# Substitutions at a helix-on-strand interface with a bacterial phospholipase

What does a binder meet on this target, a phospholipase from the Terrabacteria group? Mostly the face of several strands, where small and branched nonpolar side chains sit among arginines and a glutamate, with loops at the edges. The binder is an 85-residue helical minibinder. Every structure here, and every gain, loss or tie in ranking, is a computed estimate and not a measurement.

Target sequence: MAVVLDIGDGVGALVLYLPAAYRGREIEVSPVGDEGRRTHTGALERRTARGAFCAAVYPALAEGWWRIWGDDPALPSRALIESGAVSEVDWR

Starting design: NPKTRREIALEKLEYVAGLAKEAKEKGIPAEALEEPIVDALKTLKHAFKDDREGIVVHYVGAKAEIEEVNPEVAERFKELWARVQ

In silico complex, binder last:
Amino acid sequence: MAVVLDIGDGVGALVLYLPAAYRGREIEVSPVGDEGRRTHTGALERRTARGAFCAAVYPALAEGWWRIWGDDPALPSRALIESGAVSEVDWR
Amino acid sequence: NPKTRREIALEKLEYVAGLAKEAKEKGIPAEALEEPIVDALKTLKHAFKDDREGIVVHYVGAKAEIEEVNPEVAERFKELWARVQ
């Protein structure tokens, strides 16, 4: 059987867990040092067999440090994205 | 109706969560669950290959469920996620 190599594509995912009150809000992220290169996604209710949770999911961010834009300085505002991995940040 | 590949992937994730609970109850080490974990993760990535967001959502959901009953298996699940294709 031929080996299918998924050698790091240079992207990983970020899951940002959010309070239910954020539902429908857009949350921006940008690479550290490149604040003009922003992307965003919506805070959506996600359903799994375990139950529901509210999260913004960024399925393909370039590896490196990313800033998460928000109004509360007490919340984590950075995430390290690693190729092939899922980073998780909790704002709940 | 026959089960879709996506339904099969989600069933395998729930099966792994059940094994994680049994392993905790019986003192079975997380390493013993490697084969069913790899199978579930490969099935998930394949069945949802056109839905990267869905892969991520179901992965973190399953990991959280496993962590509630067996943190050692959840850590192994995370490690194997990075390795499977």
């Amino acid at each position: 059987m031929a080996v299918v190599l998924d050698i790091g594509d240079g992207v990983g995912a970020l899951v940002l867990y959010l309070p239910a009150a954020y539902r429908g809000r857009e949350i921006e992220v940008s690479p550290v040092g490149d604040e003009g290169r922003r992307t965003h996604t919506g805070a959506l209710e996600r359903r799994t067999a375990r139950g529901a949770f509210c999260a913004a999911v960024y399925p393909a961010l370039a590896e490196g440090w990313w800033r998460i834009w928000g109004d509360d300085p007490a919340l984590p505002s950075r995430a390290l994205i690693e190729s092939g991995a899922v980073s998780e940040v909790d704002w709940r | 109706n026959p089960k879709t590949r996506r339904e099969i992937a989600l069933e395998k994730l729930e099966y792994v969560a059940g094994l994680a609970k049994e392993a905790k109850e019986k003192g079975i080490p997380a390493e013993a669950l490697e084969e069913p974990i790899v199978d579930a993760l490969k099935t998930l990535k394949h069945a949802f290959k056109d839905d990267r967001e869905g892969i991520v959502v179901h992965y973190v959901g399953a990991k959280a469920e496993i962590e509630e009953v067996n943190p050692e298996v959840a850590e192994r699940f995370k490690e194997l996620w990075a390795r499977v294709q």

Which part of the binder does the work? In the starting model, mainly helix 3. Its V56 and V60 lie on a nonpolar patch that includes target A13, V15, V57 and V86. Around them, binder E53 pairs with target R46, K63 with target E88, and E68 with target R50. Binder R52 reaches the backbone of target P59, and W81 on helix 4 reaches that of target G84. The starting design is the first parent.

## Y59->E/K63->L/E65->D

What happens when three helix 3 residues change together, one aromatic ring becoming an acid, one lysine becoming leucine, and one acid becoming shorter? This mutant is predicted to destabilize the complex strongly, and the parent stays. In the parent, Y59 touches target V86, K63 pairs with target E88, and E65 lies against target R50. The mutant's model is too uncertain to read new contacts. Losing the lysine's positive charge opposite E88 probably hurts, though the three effects can't be separated.

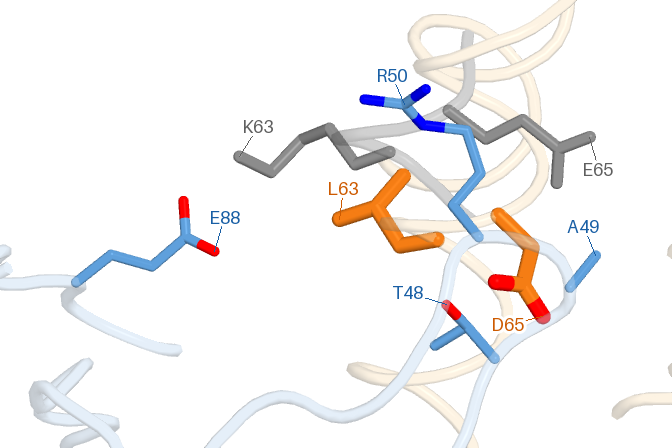
Close-up of E65->D and K63->L, with the old side chains gray, the new ones orange, and target residues T48, A49, R50 and E88 blue. These views use one predicted model apiece and draw its polar contacts as dashes; the text follows the consensus of the predictions, so the two can differ.

## R52->Y/H58->S/Y59->L

Can R52, near the start of helix 3, become aromatic while H58 and Y59 shrink? The calculation disfavors this mutant heavily, so the parent is kept. R52 had bonded to the backbone of target P59; Y52 instead meets target L5, D6 and I7. S58 loses a slight touch on target R47 and T48, and L59 swaps target V86 for V4. The whole binder shifts, and W81 loses its hydrogen bond to G84. The new contacts evidently don't compensate, but no single substitution can be blamed.

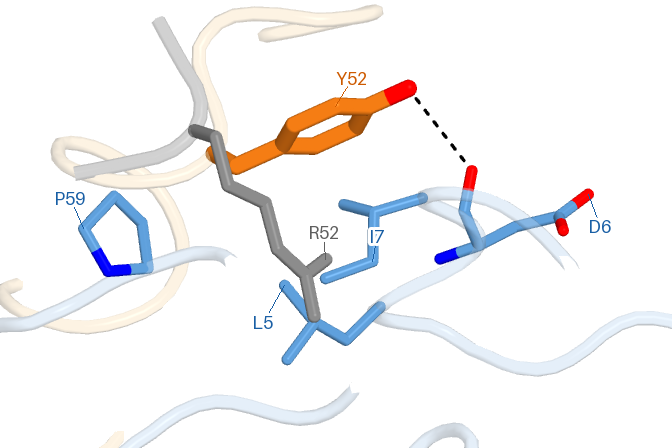
Close-up of R52->Y with target residues L5, D6, I7 and P59.

## V56->I/Y59->F/E65->R

What if V56, in the middle of helix 3, gains one carbon, Y59 loses its hydroxyl, and E65 reverses its charge? The mutant ranks worse, and the parent remains. I56 keeps target A13 and V57 but loses V86, while F59 still covers V86. R65 has only a marginal contact with target R50, where E65 had a fuller one. Two positive charges facing each other would be expected to repel, which may explain part of the loss.

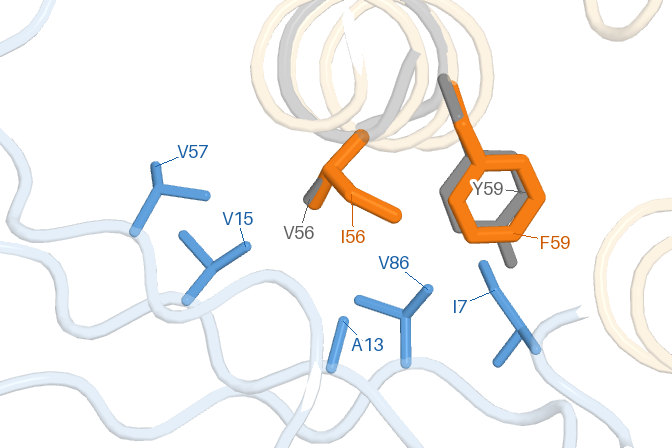
Close-up of V56->I and Y59->F with target residues I7, A13, V15, V57 and V86.

## V56->E/Y59->F/W81->Y

Would an acid be tolerated at position 56, with F59 beside it and a smaller ring at 81 on helix 4? Predicted binding is greatly reduced, and the parent stands. V56 had rested on target A13, V57 and V86; Y59 and W81 also met V86. The mutant's model is not trustworthy enough to show replacements. A charge placed against a nonpolar patch is a likely contributor, but the two aromatic substitutions came with it.

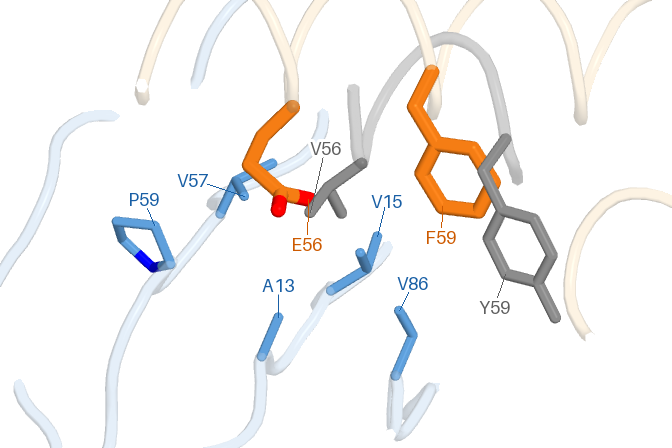
Close-up of V56->E and Y59->F with target residues A13, V15, V57, P59 and V86.

## E53->D/E68->Q/A82->Y

Position 53 lies early in helix 3, E68 near its end, and A82 on helix 4. What if the first acid is shortened, the second loses its charge, and the alanine becomes tyrosine? The mutant is disfavored by the calculation, and the parent is retained. D53 keeps both the salt bridge to target R46 and the contact with target V57. Y82 gains target G84 and A85. Q68, however, loses the salt bridge to target R50, and the missing charge may outweigh the added ring contact.

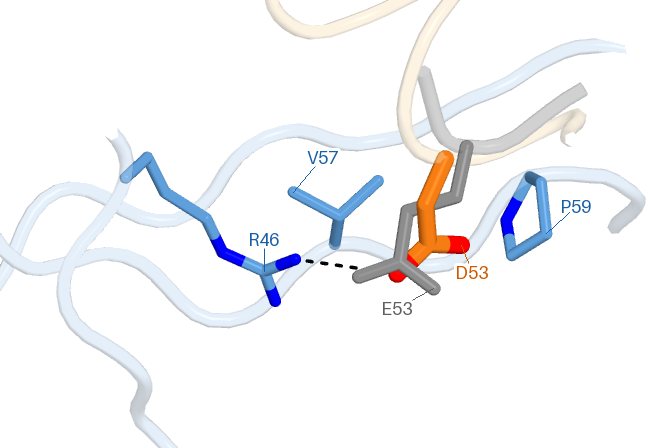
Close-up of E53->D with target residues R46, V57 and P59.

## E53->W/K63->R/A82->M

Could a large ring serve at 53, with arginine for lysine at 63 and methionine at 82? This mutant ranks far worse, leaving the parent in place. W53 covers target V57 and P59 but gives up the salt bridge to target R46. R63 preserves the pairing with target E88, and M82 adds target G84 and A85. The pose also moves, and V56 loses target V86. The uncharged ring leaves R46 without its partner, a plausible cost.

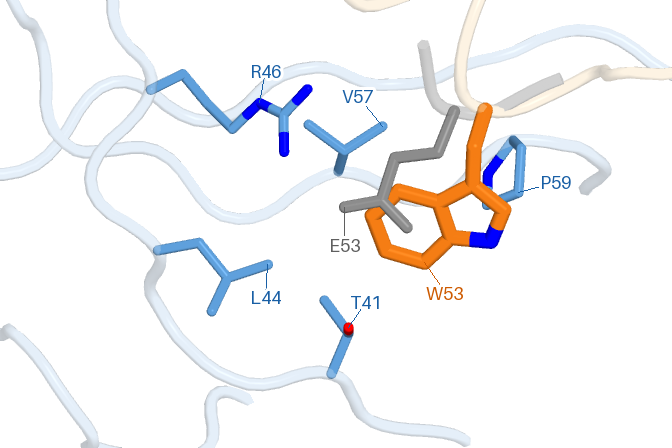
Close-up of E53->W with target residues T41, L44, R46, V57 and P59.

## E53->L/H58->G/A82->V

What does a purely nonpolar side chain do at 53 when H58 is also stripped to glycine and A82 becomes valine? It is predicted to destabilize the complex by a wide margin, so the parent carries on. L53 still touches target V57, but the salt bridge to target R46 is gone. G58 and V82 make no lasting contact with the target. Here too, the lost charge at 53 is a reasonable suspect, though not an isolated one.

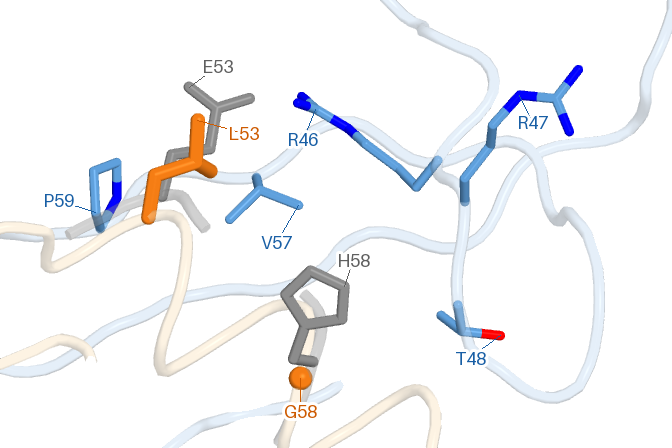
Close-up of E53->L and H58->G with target residues R46, R47, T48, V57 and P59.

## R52->K/E53->L/A64->K

How does the interface respond to lysine at 52, leucine at 53, and a new lysine at 64, on the later part of helix 3? Predicted binding is sharply reduced; the parent holds. K52 gains a salt bridge with target D6 and still meets target P59. L53 again drops target R46. K64 reaches target Y17 but sits near target R92, another positive charge. That likely repulsion, together with the lost R46 pairing, could outweigh the new salt bridge.

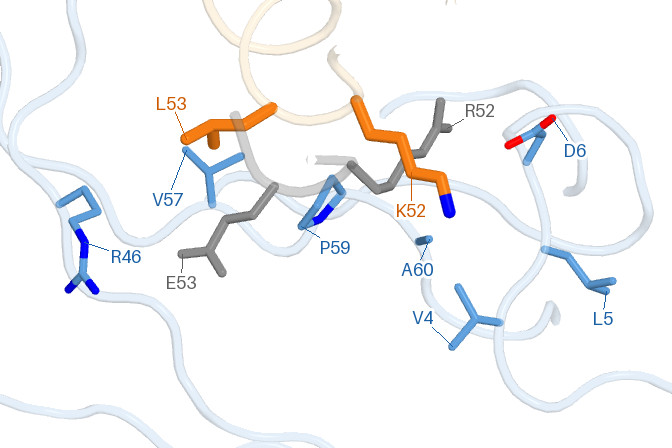
Close-up of R52->K and E53->L with target residues V4, L5, D6, R46, V57, P59 and A60.

## V60->I/K63->L/A82->E

Is there room for a larger aliphatic at 60, with leucine at 63 and an acid at 82? The calculation strongly disfavors the mutant, and the parent is unchanged. V60 had touched target V15 and E88; I60 touches V15 and Y17. L63 retains only a faint contact with target E88 in place of a salt bridge, and E82 lies against target A85. Loss of the lysine's charge again offers a likely partial reason.

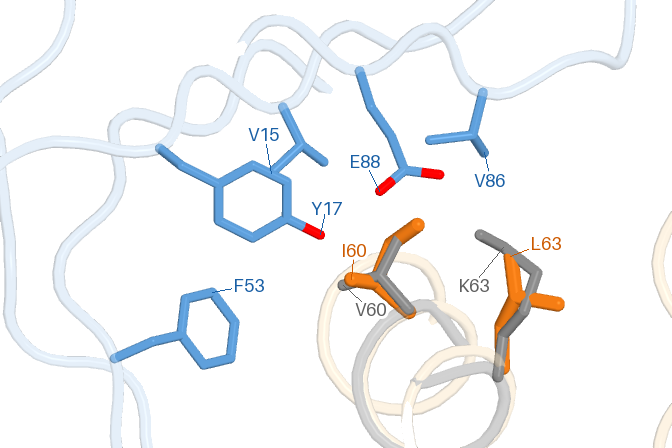
Close-up of V60->I and K63->L with target residues V15, Y17, F53, V86 and E88.

## V56->I/G61->A/E65->Q

What if isoleucine at 56 comes with alanine at 61, also on helix 3, and a neutral glutamine at 65? This mutant is predicted to stabilize the complex, and all three substitutions carry forward in a new parent. I56 keeps target A13, V57 and V86 and adds P59. A61 now rests on target T48, which G61 only grazed, and Q65 keeps its contact with target R50. E14 and R52 loosen their hold on target A49 and P59. The extra nonpolar bulk at 56 and 61 probably helps, but the credit is shared.

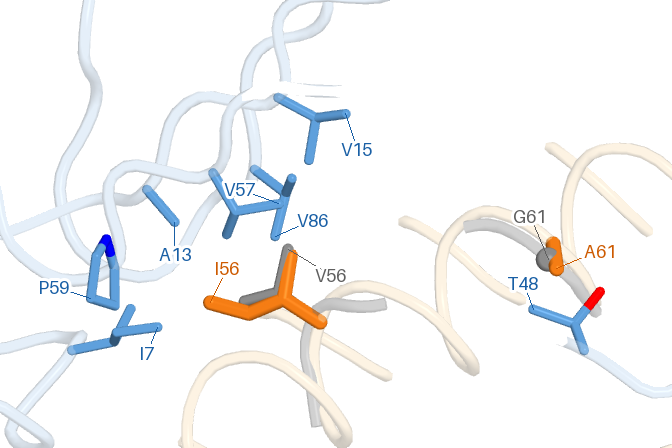
Close-up of V56->I and G61->A with target residues I7, A13, V15, T48, V57, P59 and V86.

## E14->M/I56->M/Q85->I

Can the new I56 give way to unbranched methionine, with M14 on helix 1 and I85 in the tail? The mutant ranks far worse, and the parent with I56, A61 and Q65 stays. I56 had covered target A13, V57, P59 and V86, E14 had grazed target A49, and Q85 had met target G84. No dependable model shows what replaces them, so the contacts cannot explain the drop.

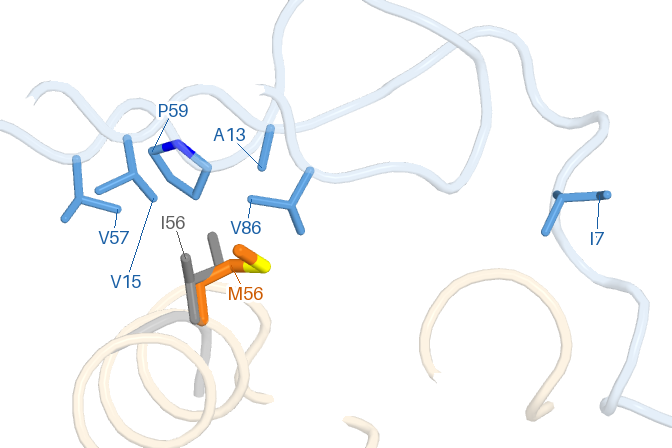
Close-up of I56->M with target residues I7, A13, V15, V57, P59 and V86.

## R52->Y/V60->N/A61->G

What follows if 52 becomes tyrosine, 60 becomes polar, and 61 returns to glycine? The complex is predicted to be strongly destabilized, and the parent persists. In it, R52 lightly touches target P59, V60 meets target V15 and E88, and A61 rests on target T48. The mutant's pose is too doubtful to compare. Polar N60 beside nonpolar V15 is a plausible weakness, though all three substitutions may matter.

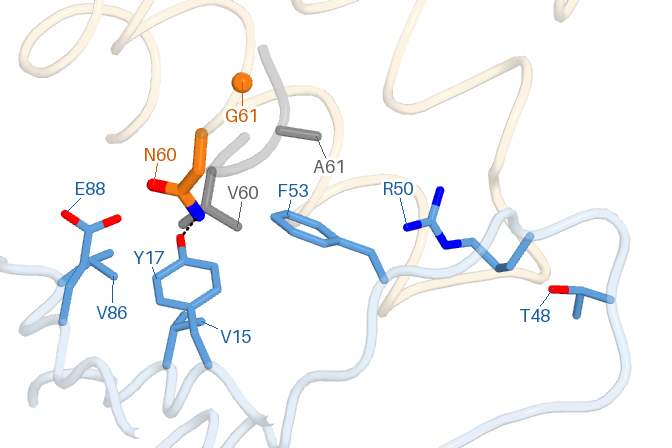
Close-up of V60->N and A61->G with target residues V15, Y17, T48, R50, F53, V86 and E88.

## E34->D/H46->R/W81->Y

What do two helix 2 substitutions, at 34 and 46, do alongside a smaller ring at 81? The mutant is favored by the calculation, and D34, R46 and Y81 join the parent. Neither helix 2 residue steadily touches the target before or after. Y81 keeps target V86 but loses W81's hydrogen bond to the backbone of G84. E53 gains target P59, while V60 loses V15. These contacts do not account for the improvement.

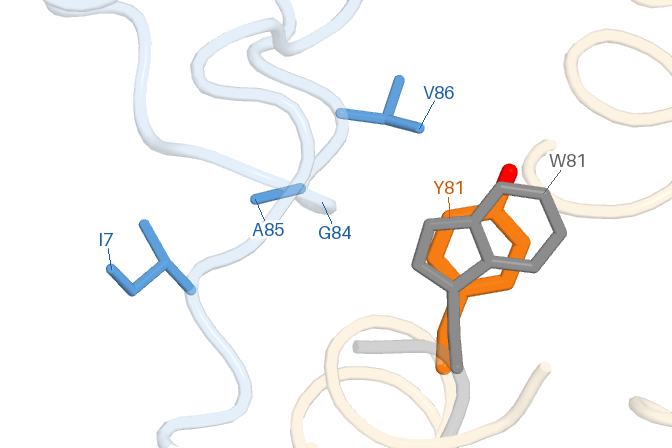
Close-up of W81->Y with target residues I7, G84, A85 and V86.

## E14->D/E53->S/I56->L

Does moving the branch at 56, from isoleucine to leucine, matter when E14 is shortened and E53 becomes serine? Predicted binding is much reduced, and the parent remains. L56 meets the same target residues as I56: A13, V57, P59 and V86. D14 loses its slight touch on target A49. S53 loses the salt bridge to target R46 and nearly all other contact, so the missing charge at 53 is the likelier visible cause.

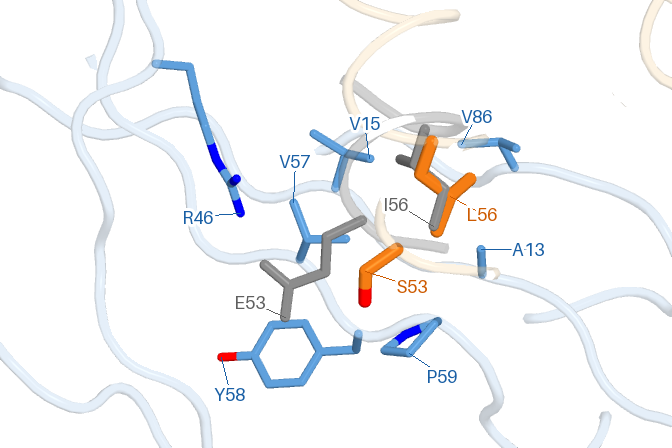
Close-up of I56->L and E53->S with target residues A13, V15, R46, V57, Y58, P59 and V86.

## E14->T/R52->E/V60->I

How does isoleucine at 60 fare in the newer parent, with threonine at 14 and a reversed charge at 52? It ranks far worse, and the parent is kept. I60 gains target V15, Y17 and F53 while holding E88. E52 still touches target P59, T14 loses target A49, and E53 lets go of P59. More contact at 60 does not bring a better prediction, and the contacts leave the reason open.

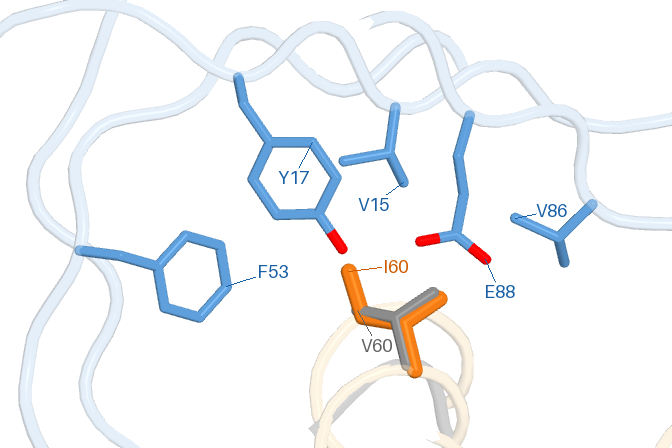
Close-up of V60->I with target residues V15, Y17, F53, V86 and E88.

## E53->Q/A64->R/E68->Q

Can glutamine replace both acids, at 53 and 68, while arginine enters at 64? The mutant is predicted to destabilize the complex strongly; the parent stays. Q53 keeps a hydrogen bond to target R46 and its contacts with target V57 and P59, but no charge. Q68 loses target R50 altogether. R64 pairs with target E88 yet lies near positive R92. Removing two negative charges that faced arginines probably costs more than R64 returns.

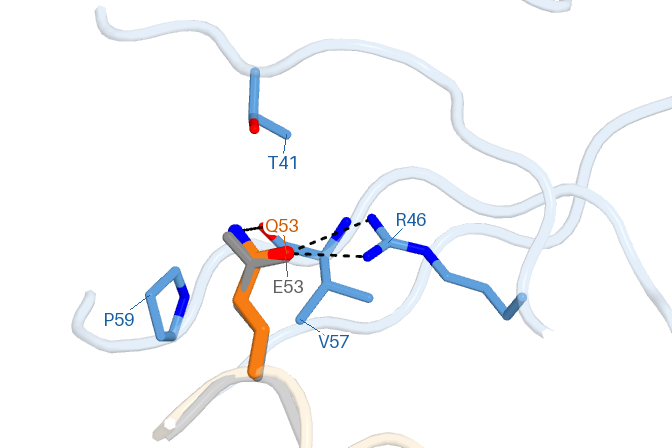
Close-up of E53->Q with target residues T41, R46, V57 and P59.

## E53->G/A64->K/E68->F

And if 53 loses its side chain entirely, with lysine at 64 and phenylalanine at 68? The calculation disfavors this heavily, and the parent is unchanged. G53 scarcely meets target R46 or V57, and F68 finds no steady partner. K64 takes up target E88 as K63 lets it go. The pose shifts, costing Y81 its contact with target V86. Both lost acids had paired with arginines, which may underlie the fall.

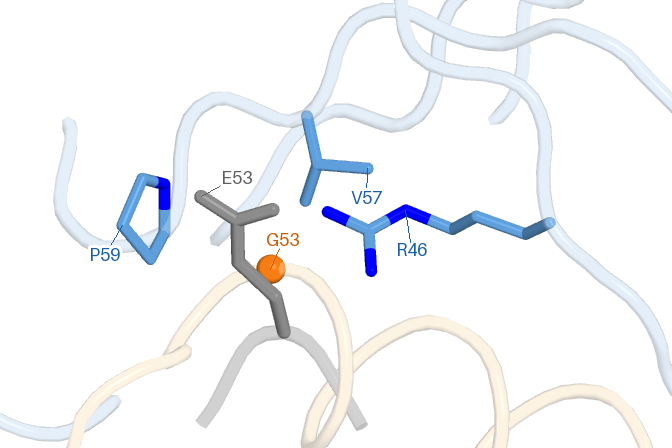
Close-up of E53->G with target residues R46, V57 and P59.

## E53->M/V57->Y/E68->D

Would a ring at binder position 57, on helix 3, pay off beside methionine at 53 and a shorter acid at 68? The mutant ranks far worse, and the parent survives. Y57 keeps target R46 and F53 and adds T48. M53 keeps target V57 and P59 but not the R46 salt bridge, and D68 no longer reaches target R50. I56 also loses target V86. Two lost charge pairs are the likely burden.

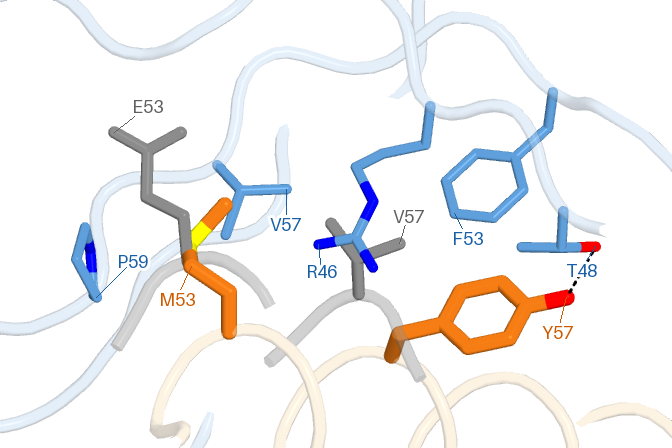
Close-up of V57->Y and E53->M with target residues R46, T48, F53, V57 and P59.

## The resulting design

Which design leads overall? The last parent, carrying E34->D, H46->R, V56->I, G61->A, E65->Q and W81->Y. It ranks far better than the starting design, and its predicted interface is confident.

Best design: NPKTRREIALEKLEYVAGLAKEAKEKGIPAEALDEPIVDALKTLKRAFKDDREGIIVHYVAAKAQIEEVNPEVAERFKELYARVQ

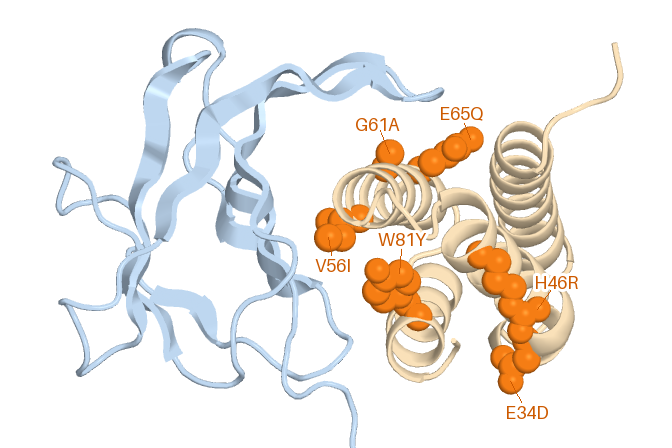
The whole final complex, with the target pale blue, the binder pale orange, and side chains that differ from the start shown as orange spheres.

## What this target wants from a binder

What do the predictions favor? First, a nonpolar helix 3 center. Position 56 suits isoleucine against target A13, V57, P59 and V86, although isoleucine also appeared in one losing combination; glutamate, methionine and leucine appeared only in losing ones. Valine at 60 and alanine at 61 belong to the best design, and greater bulk at 60 never helped.

Second, acids opposite the target's arginines: glutamate at 53 for R46 and at 68 for R50. Every replacement at either position came with a loss, the mildest when aspartate kept the R46 pairing. Position 63 wants a positive charge for target E88, with lysine the safer choice, since arginine kept the pairing only within a losing mutant. At 65, neutral glutamine is compatible with the best prediction, while arginine faces target R50 unfavorably.

Third, aromatic rings at 59 and 81 over target V86, where tyrosine serves in the best design. What should be avoided? Charge in the nonpolar center, added positive charge at 64 near target R92, and the assumption that more contacts mean a better design. Because substitutions always came in threes, each of these lessons is a lean, not a proof.